The target was a type II toxin-antitoxin system HigB family toxin from Cyanophyceae.

Target sequence: MHLISVGKLIKAAAQYPNTVEIVKNFAKKVENSNWRNLIDVQADYPSAEAVGRFTVFNIKGNRYRLILAIDYESQVASFKYFLNHADYSKDEWKNDPHY

Starting nanobody, numbered sequentially along the chain: DVQLVESGGGVVQPGGSLRLSCVASGYTSSIYILGWYRQAPGKEREKVAHIVVDGHIRYADSAKGRFTISRDESKNTVYLQMNSLRPEDTAAYYCRATIFPPYVYYWGQGTLVTVSS

Folding the sequences together gives this model.
């Protein structure tokens, strides 16, 4: 599936230590995947969950959250947020008009 | 709302070419995919090609090597150049816009393509 805004994802992750290679590998995994639904996502990322219209991934255990909008029909995903645990827990990202 | 108007359909002989156009108007700033679909008589509607807002392009297997999708962002227009047309390409061709979010789709009325001797 095609991932929009990979450059923005890498830039967002780079503000935290030792994240850039992990998110590059995550982006490659998304590009090489043909997820039809959340079940397919969870086969690769068991802790992934749908929250509103977004899909939330754990990065480095519970330290970070990577948030995508996934269009399964078109096989296109968009990067939305990369947040540490504290900022994720504030739920401010749920104010996104696309949530 | 988004309105889509297709044009460029017609009758051509096998091996011929057509260029379809689709002009998007209205609330176009949220479009992240523009695509072409087709429906032959008695068949289900199928994807032909799409172009993503970042320029990424995807083709159905039936279109690869013969069809080219392109976009003119200044005119909110997407094109489908169809070459080496075959009788099995005969269908109504529909433009579709995909709005972010939550995958809301807008369809044009379609343009008819007939490939026959």
């Amino acid at each position: 599936m095609h991932l929009i805004s990979v450059g923005k994802l890498i830039k967002a992750a780079a503000q935290y230590p030792n994240t850039v290679e992990i998110v590059k590998n995550f982006a490659k995994k998304v590009e090489n995947s043909n997820w039809r639904n959340l079940i397919d996502v969870q086969a690769d990322y068991p802790s992934a969950e749908a929250v509103g219209r977004f899909t939330v991934f754990n990065i480095k255990g519970n330290r970070y959250r990577l948030i995508l909008a996934i269009d399964y029909e078109s096989q296109v995903a968009s990067f939305k947020y990369f947040l540490n645990h504290a900022d994720y827990s504030k739920d401010e990202w749920k104010n996104d008009p696309h949530y | 709302d988004v309105q889509l108007v297709e044009s460029g359909g017609g009758v051509v002989q096998p091996g011929g070419s057509l260029r379809l156009s689709c002009v998007a108007s209205g609330y176009t700033s949220s479009i992240y995919i523009l695509g072409w679909y087709r429906q032959a008589p008695g068949k289900e509607r199928e994807k032909v090609a799409h172009i993503v807002v970042d320029g990424h392009i995807r083709y159905a297997d039936s279109a690869k090597g013969r069809f080219t999708i392109s976009r003119d962002e200044s005119k909110n227009t997407v094109y489908l150049q169809m070459n080496s047309l075959r009788p099995e390409d005969t269908a109504a061709y529909y433009c579709r816009a995909t709005i972010f979010p939550p995958y809301v789709y807008y369809w044009g009325q379609g343009t008819l393509v007939t490939v026959s001797s």

All structures and effects on binding described here were computed, and none was tested by experiment.

## Trial 1

The binder changes H56->Y in CDR2 and P102->R in CDR3 were predicted to leave it less able to bind than the baseline, the best design so far. Tyrosine rested against target H2 much as histidine had. The long arginine only brushed target G52, R53 and I70 through Y72, while binder Y32 lost its hydrogen bond to target D71. The starting sequence remained the baseline.

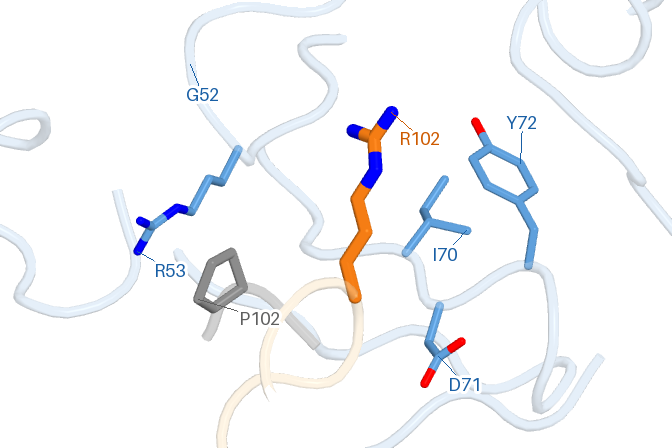
P102->R near target G52, R53, I70, D71 and Y72, with the old binder laid onto the new pose, the old side chain gray, the new one orange and target residues blue. The close-ups each come from a single predicted structure, whose polar contacts are dashed; the discussion ignores those that don't recur across predictions.

## Trial 2

P101->L with Y105->S, both in CDR3, greatly reduced predicted affinity and was dropped. The proline had lain against target H98, and the tyrosine had grazed target D71 and E73. The variant could not be placed reliably on the target. Proline restricts the backbone, so its removal may have loosened the loop.

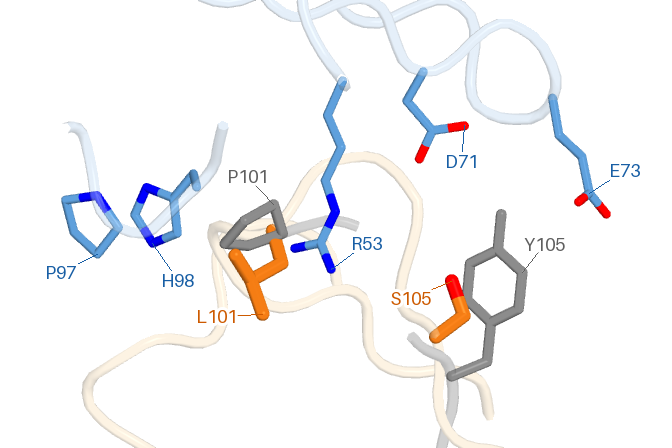
P101->L and Y105->S with target R53, D71, E73, P97 and H98.

## Trial 3

I33->V in CDR1 with P102->L probably impaired binding, and neither was kept. Valine, one carbon shorter, largely gave up isoleucine's hold on target V76. Leucine found new packing on target A69 and I70, and binder Y105 gained a hydrogen bond to target D71, but these apparently did not compensate.

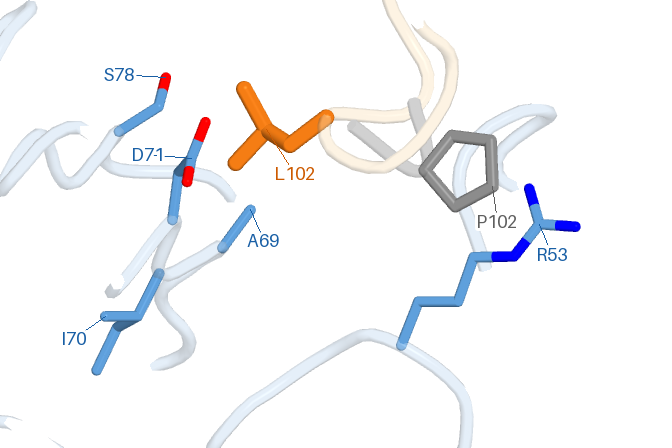
P102->L with target R53, A69, I70, D71 and S78.

## Trial 4

The predicted result of H56->R with P101->L was a large loss in affinity, so the baseline stood. The original residues had leaned on target H2 and H98, respectively, and the variant had no dependable pose. This repeat of the result in trial 2 cast suspicion on the shared leucine, although it was never tried alone.

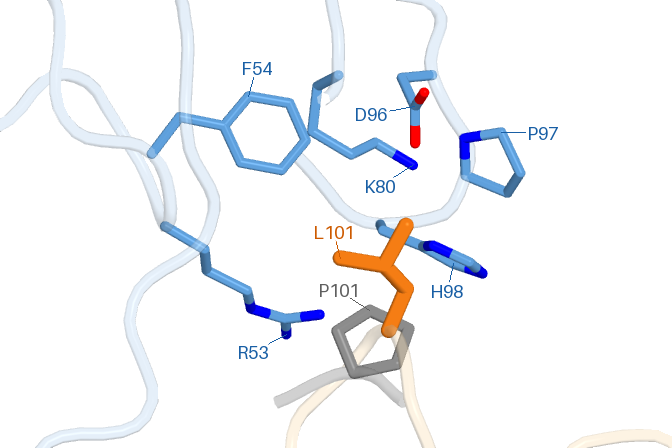
P101->L, laid onto the earlier design's pose, with target R53, F54, K80, D96, P97 and H98.

## Trial 5

D54->E in CDR2 with Y105->N was predicted to leave the binder far less able to bind and was set aside. The aspartate had both packed against and hydrogen-bonded to target H2. Glutamate kept the charge but may have been too long for that arrangement, while asparagine removed a ring near target D71 and E73. With the pose uncertain, neither explanation could be checked.

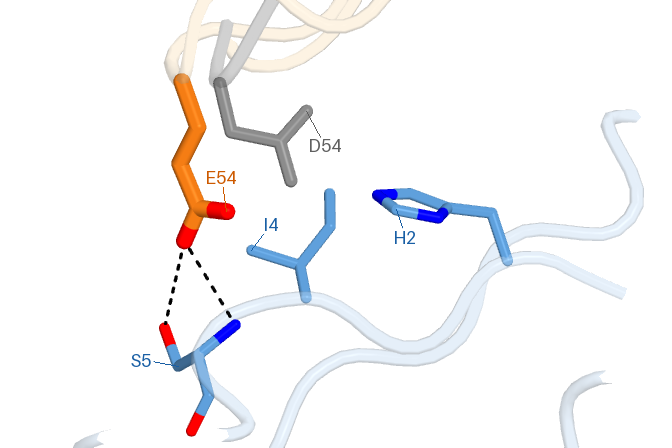
D54->E with target H2, I4 and S5.

## Trial 6

Y32->F in CDR1 with P102->Y lowered modeled affinity and was not retained. Without its hydroxyl, residue 32 could no longer hydrogen-bond to target D71, and its ring moved from target V76 to I4. The new tyrosine settled against target A69 and D71. Exchanging a polar bond for more packing appeared unfavorable here.

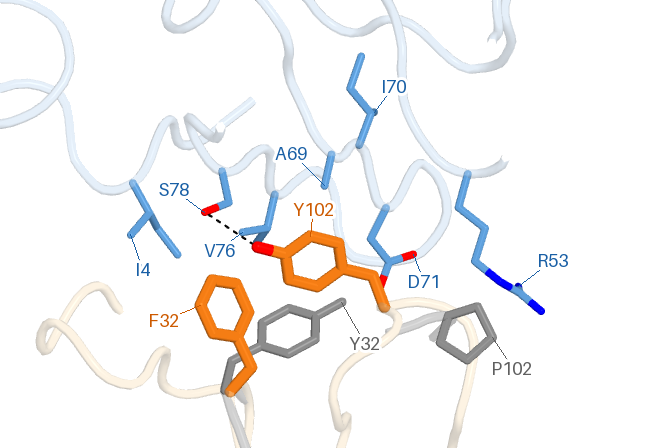
Y32->F and P102->Y with target I4, R53, A69, D71 and V76.

## Trial 7

I33->T with R58->T in CDR2 probably weakened binding, leaving the baseline in place. Isoleucine had covered target V76 and arginine had lain along target Q75, but neither threonine kept a stable contact. Binder Y105 gained a hydrogen bond to target D71. As in trial 3, the result suggested that position 33 needed its full hydrophobic reach.

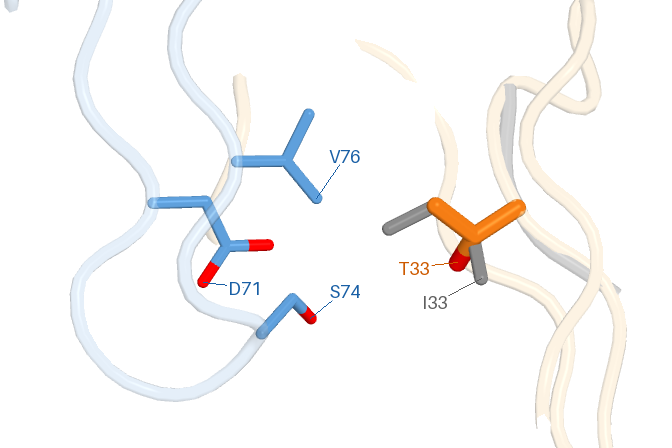
I33->T with target D71, S74 and V76.

## Trial 8

For D54->S with Y103->Q in CDR3, the prediction was a loss in affinity, and both were discarded. Serine preserved the hydrogen bond to target H2 but not the packing. Glutamine merely skimmed target R53, whereas tyrosine had pressed against target D71 and bonded to the backbone of I70. Both changes gave up contact surface, a likely cost.

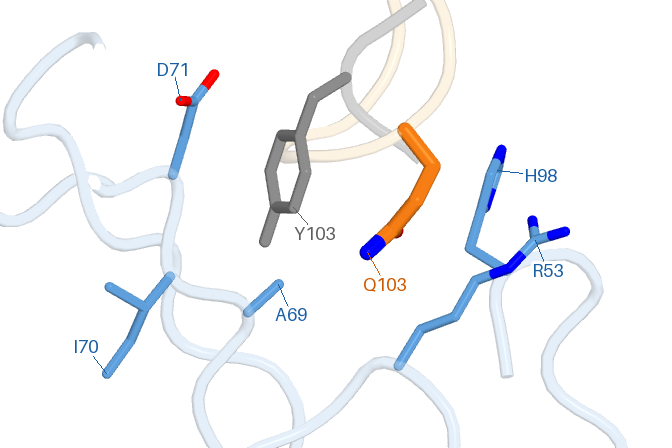
Y103->Q with target R53, A69, I70, D71 and H98.

## Trial 9

Y32->D with D54->S was predicted to leave the binder much less able to bind and was rejected. Serine again bonded to target H2, but the new aspartate lost tyrosine's contacts with target D71 and V76. A carboxylate was probably ill suited to a spot between an acid and a hydrophobic side chain. Binder R96, in CDR3, also lost its hydrogen bond to target S74.

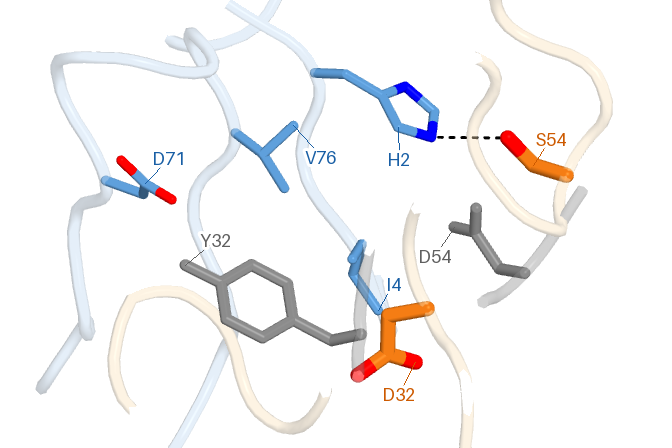
Y32->D and D54->S with target H2, I4, D71 and V76.

## Trial 10

Y103->F with Y105->R enhanced predicted affinity and became the new baseline. Where tyrosine 105 had only grazed target D71 and E73, arginine formed salt bridges with both, its broad, positively charged guanidinium group suiting the neighboring acids. Phenylalanine gave up the backbone hydrogen bond to target I70 but packed on I70 and D71. Framework residue Y37 of the binder lost its bond to target E73. Charge pairing was a plausible source of the gain, though the two changes were not separated.

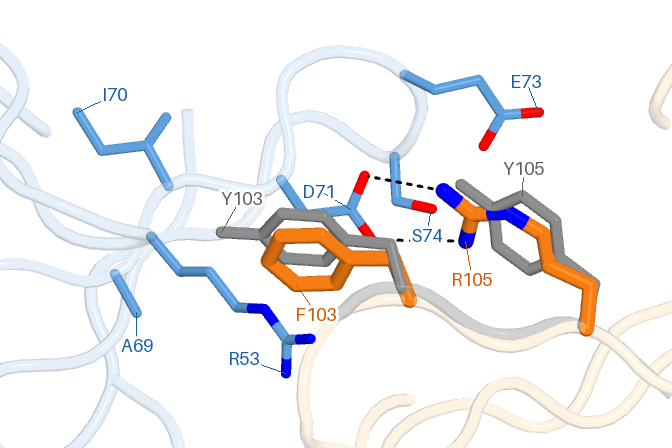
Y103->F and Y105->R with target R53, A69, I70, D71, E73 and S74.

## Trial 11

Y32->V with R105->K probably made no real difference to binding, so the baseline was retained. Tyrosine 32 by now packed on target I4 and V76, and valine kept only I4. Lysine paired with target D71 but not E73, which regained its hydrogen bond from binder Y37. Binder R58 and F100 added packing on target Q75 and K80, respectively, perhaps offsetting the losses.

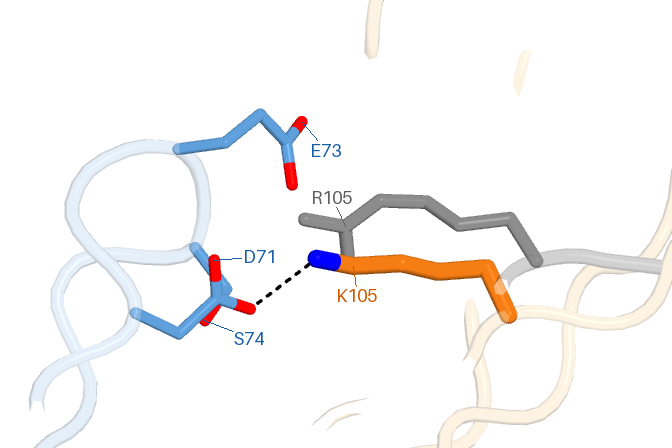
R105->K with target D71, E73 and S74.

## Trial 12

H50->L in CDR2 with P102->Q gave a predicted loss in affinity and was not adopted. Histidine had sat against target S74, and leucine made no lasting contact. Glutamine packed on target R53, which proline had scarcely reached, and binder R58 bonded to the backbone of target Q75. Those gains may have mattered less than the histidine's fit against a small polar residue.

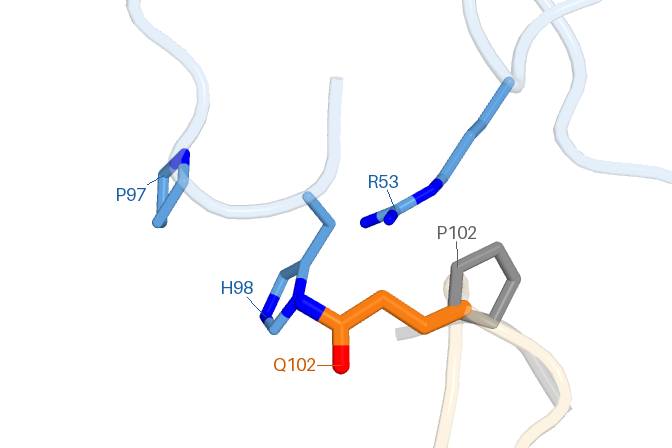
P102->Q with target R53, P97 and H98.

## Trial 13

R58->L with R105->Y was predicted to leave the binder less able to bind, and the baseline held. Leucine lost arginine's glancing contacts with target M1, H2, S74 and Q75. Restoring tyrosine 105 replaced the salt bridges to target D71 and E73 with a neutral hydrogen bond to D71. Set beside the lysine of trial 11, this suggested that positive charge mattered at position 105.

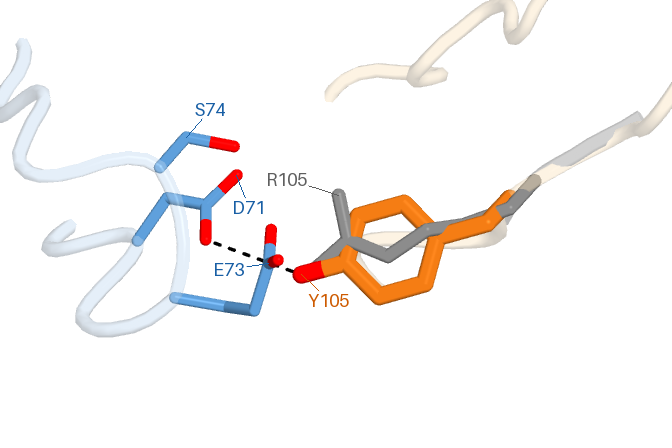
R105->Y with target D71, E73 and S74.

## Trial 14

D54->A with F103->R sharply reduced modeled affinity and was abandoned. Alanine could not supply aspartate's hydrogen bond to target H2, and arginine removed the ring that had lain on target I70 and D71. No trustworthy pose emerged, so the cause stayed uncertain, but adding positive charge near the target's acids was evidently not sufficient.

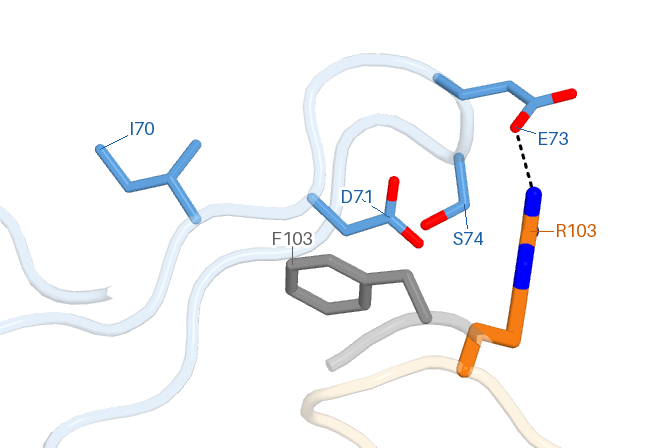
F103->R with target I70, D71, E73 and S74.

## Trial 15

Y32->R with P102->L probably impaired binding and was not carried forward. Arginine made no persistent contact where tyrosine had covered target I4 and V76. Leucine packed on target R53 and H98, while binder F100 shifted from target A69 to V76. Together with the aspartate of trial 9, this suggested that position 32 tolerated neither charge well.

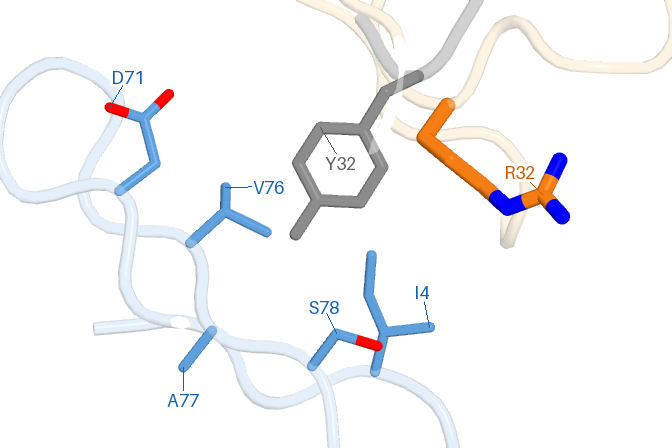
Y32->R with target I4, D71, V76, A77 and S78.

## Trial 16

For H56->Y with P102->R, the prediction was a gain in affinity, and the pair entered the baseline. Tyrosine maintained the packing on target H2. Arginine, replacing a proline that hardly met the target, lay against target R53 despite their like charges and hydrogen-bonded to the backbone of target P97. Its own backbone bonded to target H98. Binder F100, P101 and F103 added packing on target K80, P97 and A69, respectively.

The same pair had lowered predicted affinity in trial 1, before F103 and R105 were present. Those residues may have seated CDR3 so that the arginine could reach useful partners.

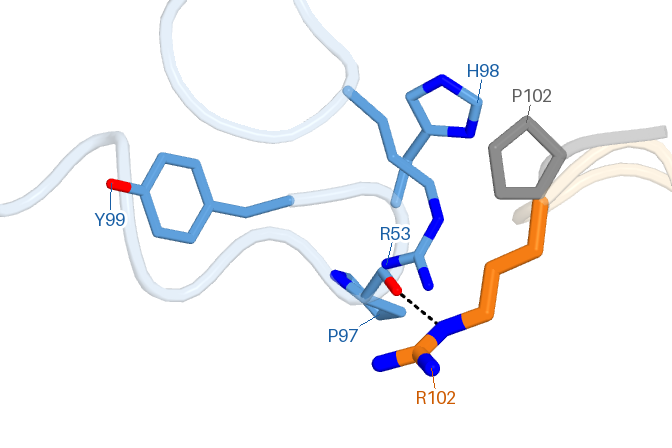
P102->R with target R53, P97, H98 and Y99.

## Trial 17

Y32->L with I99->T in CDR3 was predicted to leave the binder better able to bind and became the baseline. Leucine kept tyrosine's packing on target I4 but not on V76, and neither residue at position 99 engaged the target consistently. Binder R58 lost a hydrogen bond to the backbone of target S74. The contacts did not explain the gain, and neither change could be credited alone.

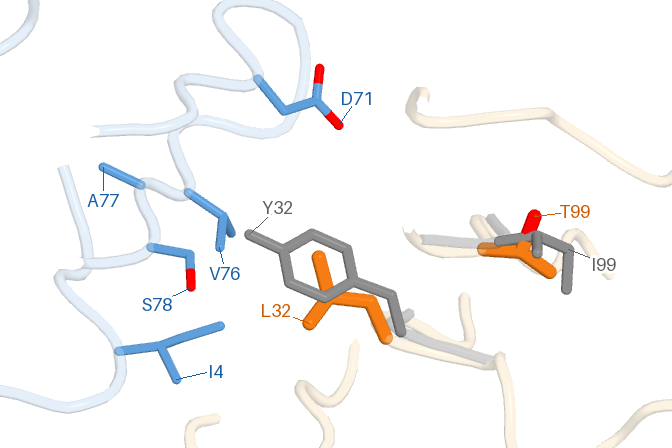
Y32->L and I99->T with target I4, D71, V76, A77 and S78.

## Trial 18

R58->N with F103->Y greatly reduced predicted affinity, and neither was kept. Asparagine lost arginine's light contacts around target H2 and Q75. Tyrosine stayed on target D71 and H98 but left A69 and I70, and binder F100 lost its packing on target A69, K80 and H98. Binder P101 gained a backbone hydrogen bond to target H98. The added hydroxyl may have unsettled the loop in this background, although the change at 58 could also have contributed.

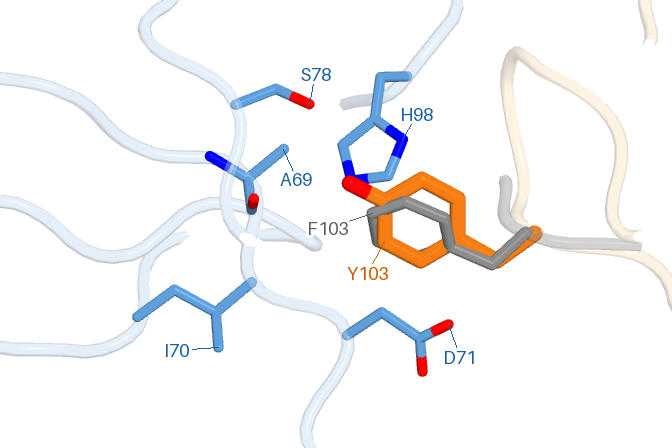
F103->Y with target A69, I70, D71, S78 and H98.

## The final design

The best design came from trial 17 and carried Y32->L, H56->Y, I99->T, P102->R, Y103->F and Y105->R. It had a confidently modeled interface and was predicted to bind far better than the starting nanobody.

Final sequence: DVQLVESGGGVVQPGGSLRLSCVASGYTSSILILGWYRQAPGKEREKVAHIVVDGYIRYADSAKGRFTISRDESKNTVYLQMNSLRPEDTAAYYCRATTFPRFVRYWGQGTLVTVSS

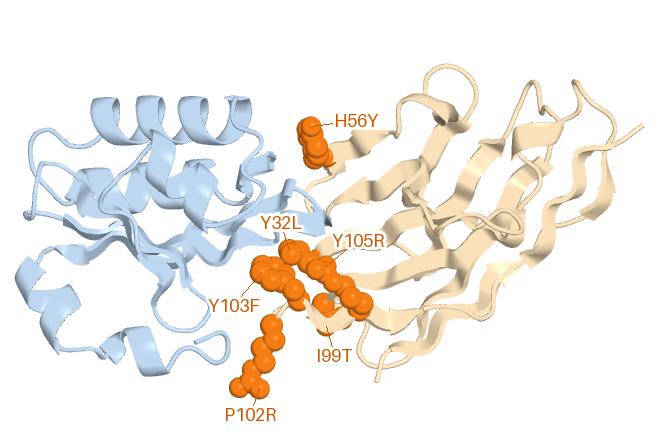
The final complex, with the target pale blue, the binder pale orange and the side chains that differ from the start as orange spheres.

The predictions favored positive charge facing target D71 and E73, supplied by binder R105 and R96, with lysine a possible substitute at 105. Beside these, they favored phenylalanines at binder positions 100 and 103, together covering target A69, I70, K80 and H98, and proline at 101 against target P97 and H98. Arginine at 102 was favored only with Y56 and once F103 and R105 were in place.

Across target H2, I4 and V76, the preferred binder residues were hydrophobic L32, I33 and V52, a ring at 56 and an aspartate at 54 bonding to H2. Binder H50 against target S74 was worth retaining, as was R58, since every variant replacing it fared worse despite its light contacts.

The predictions discouraged charge at binder position 32, smaller residues at 33, replacement of D54 or P101, nonaromatic residues at 103 and neutral ones at 105. Because every trial paired two changes, each of these preferences remained an inference.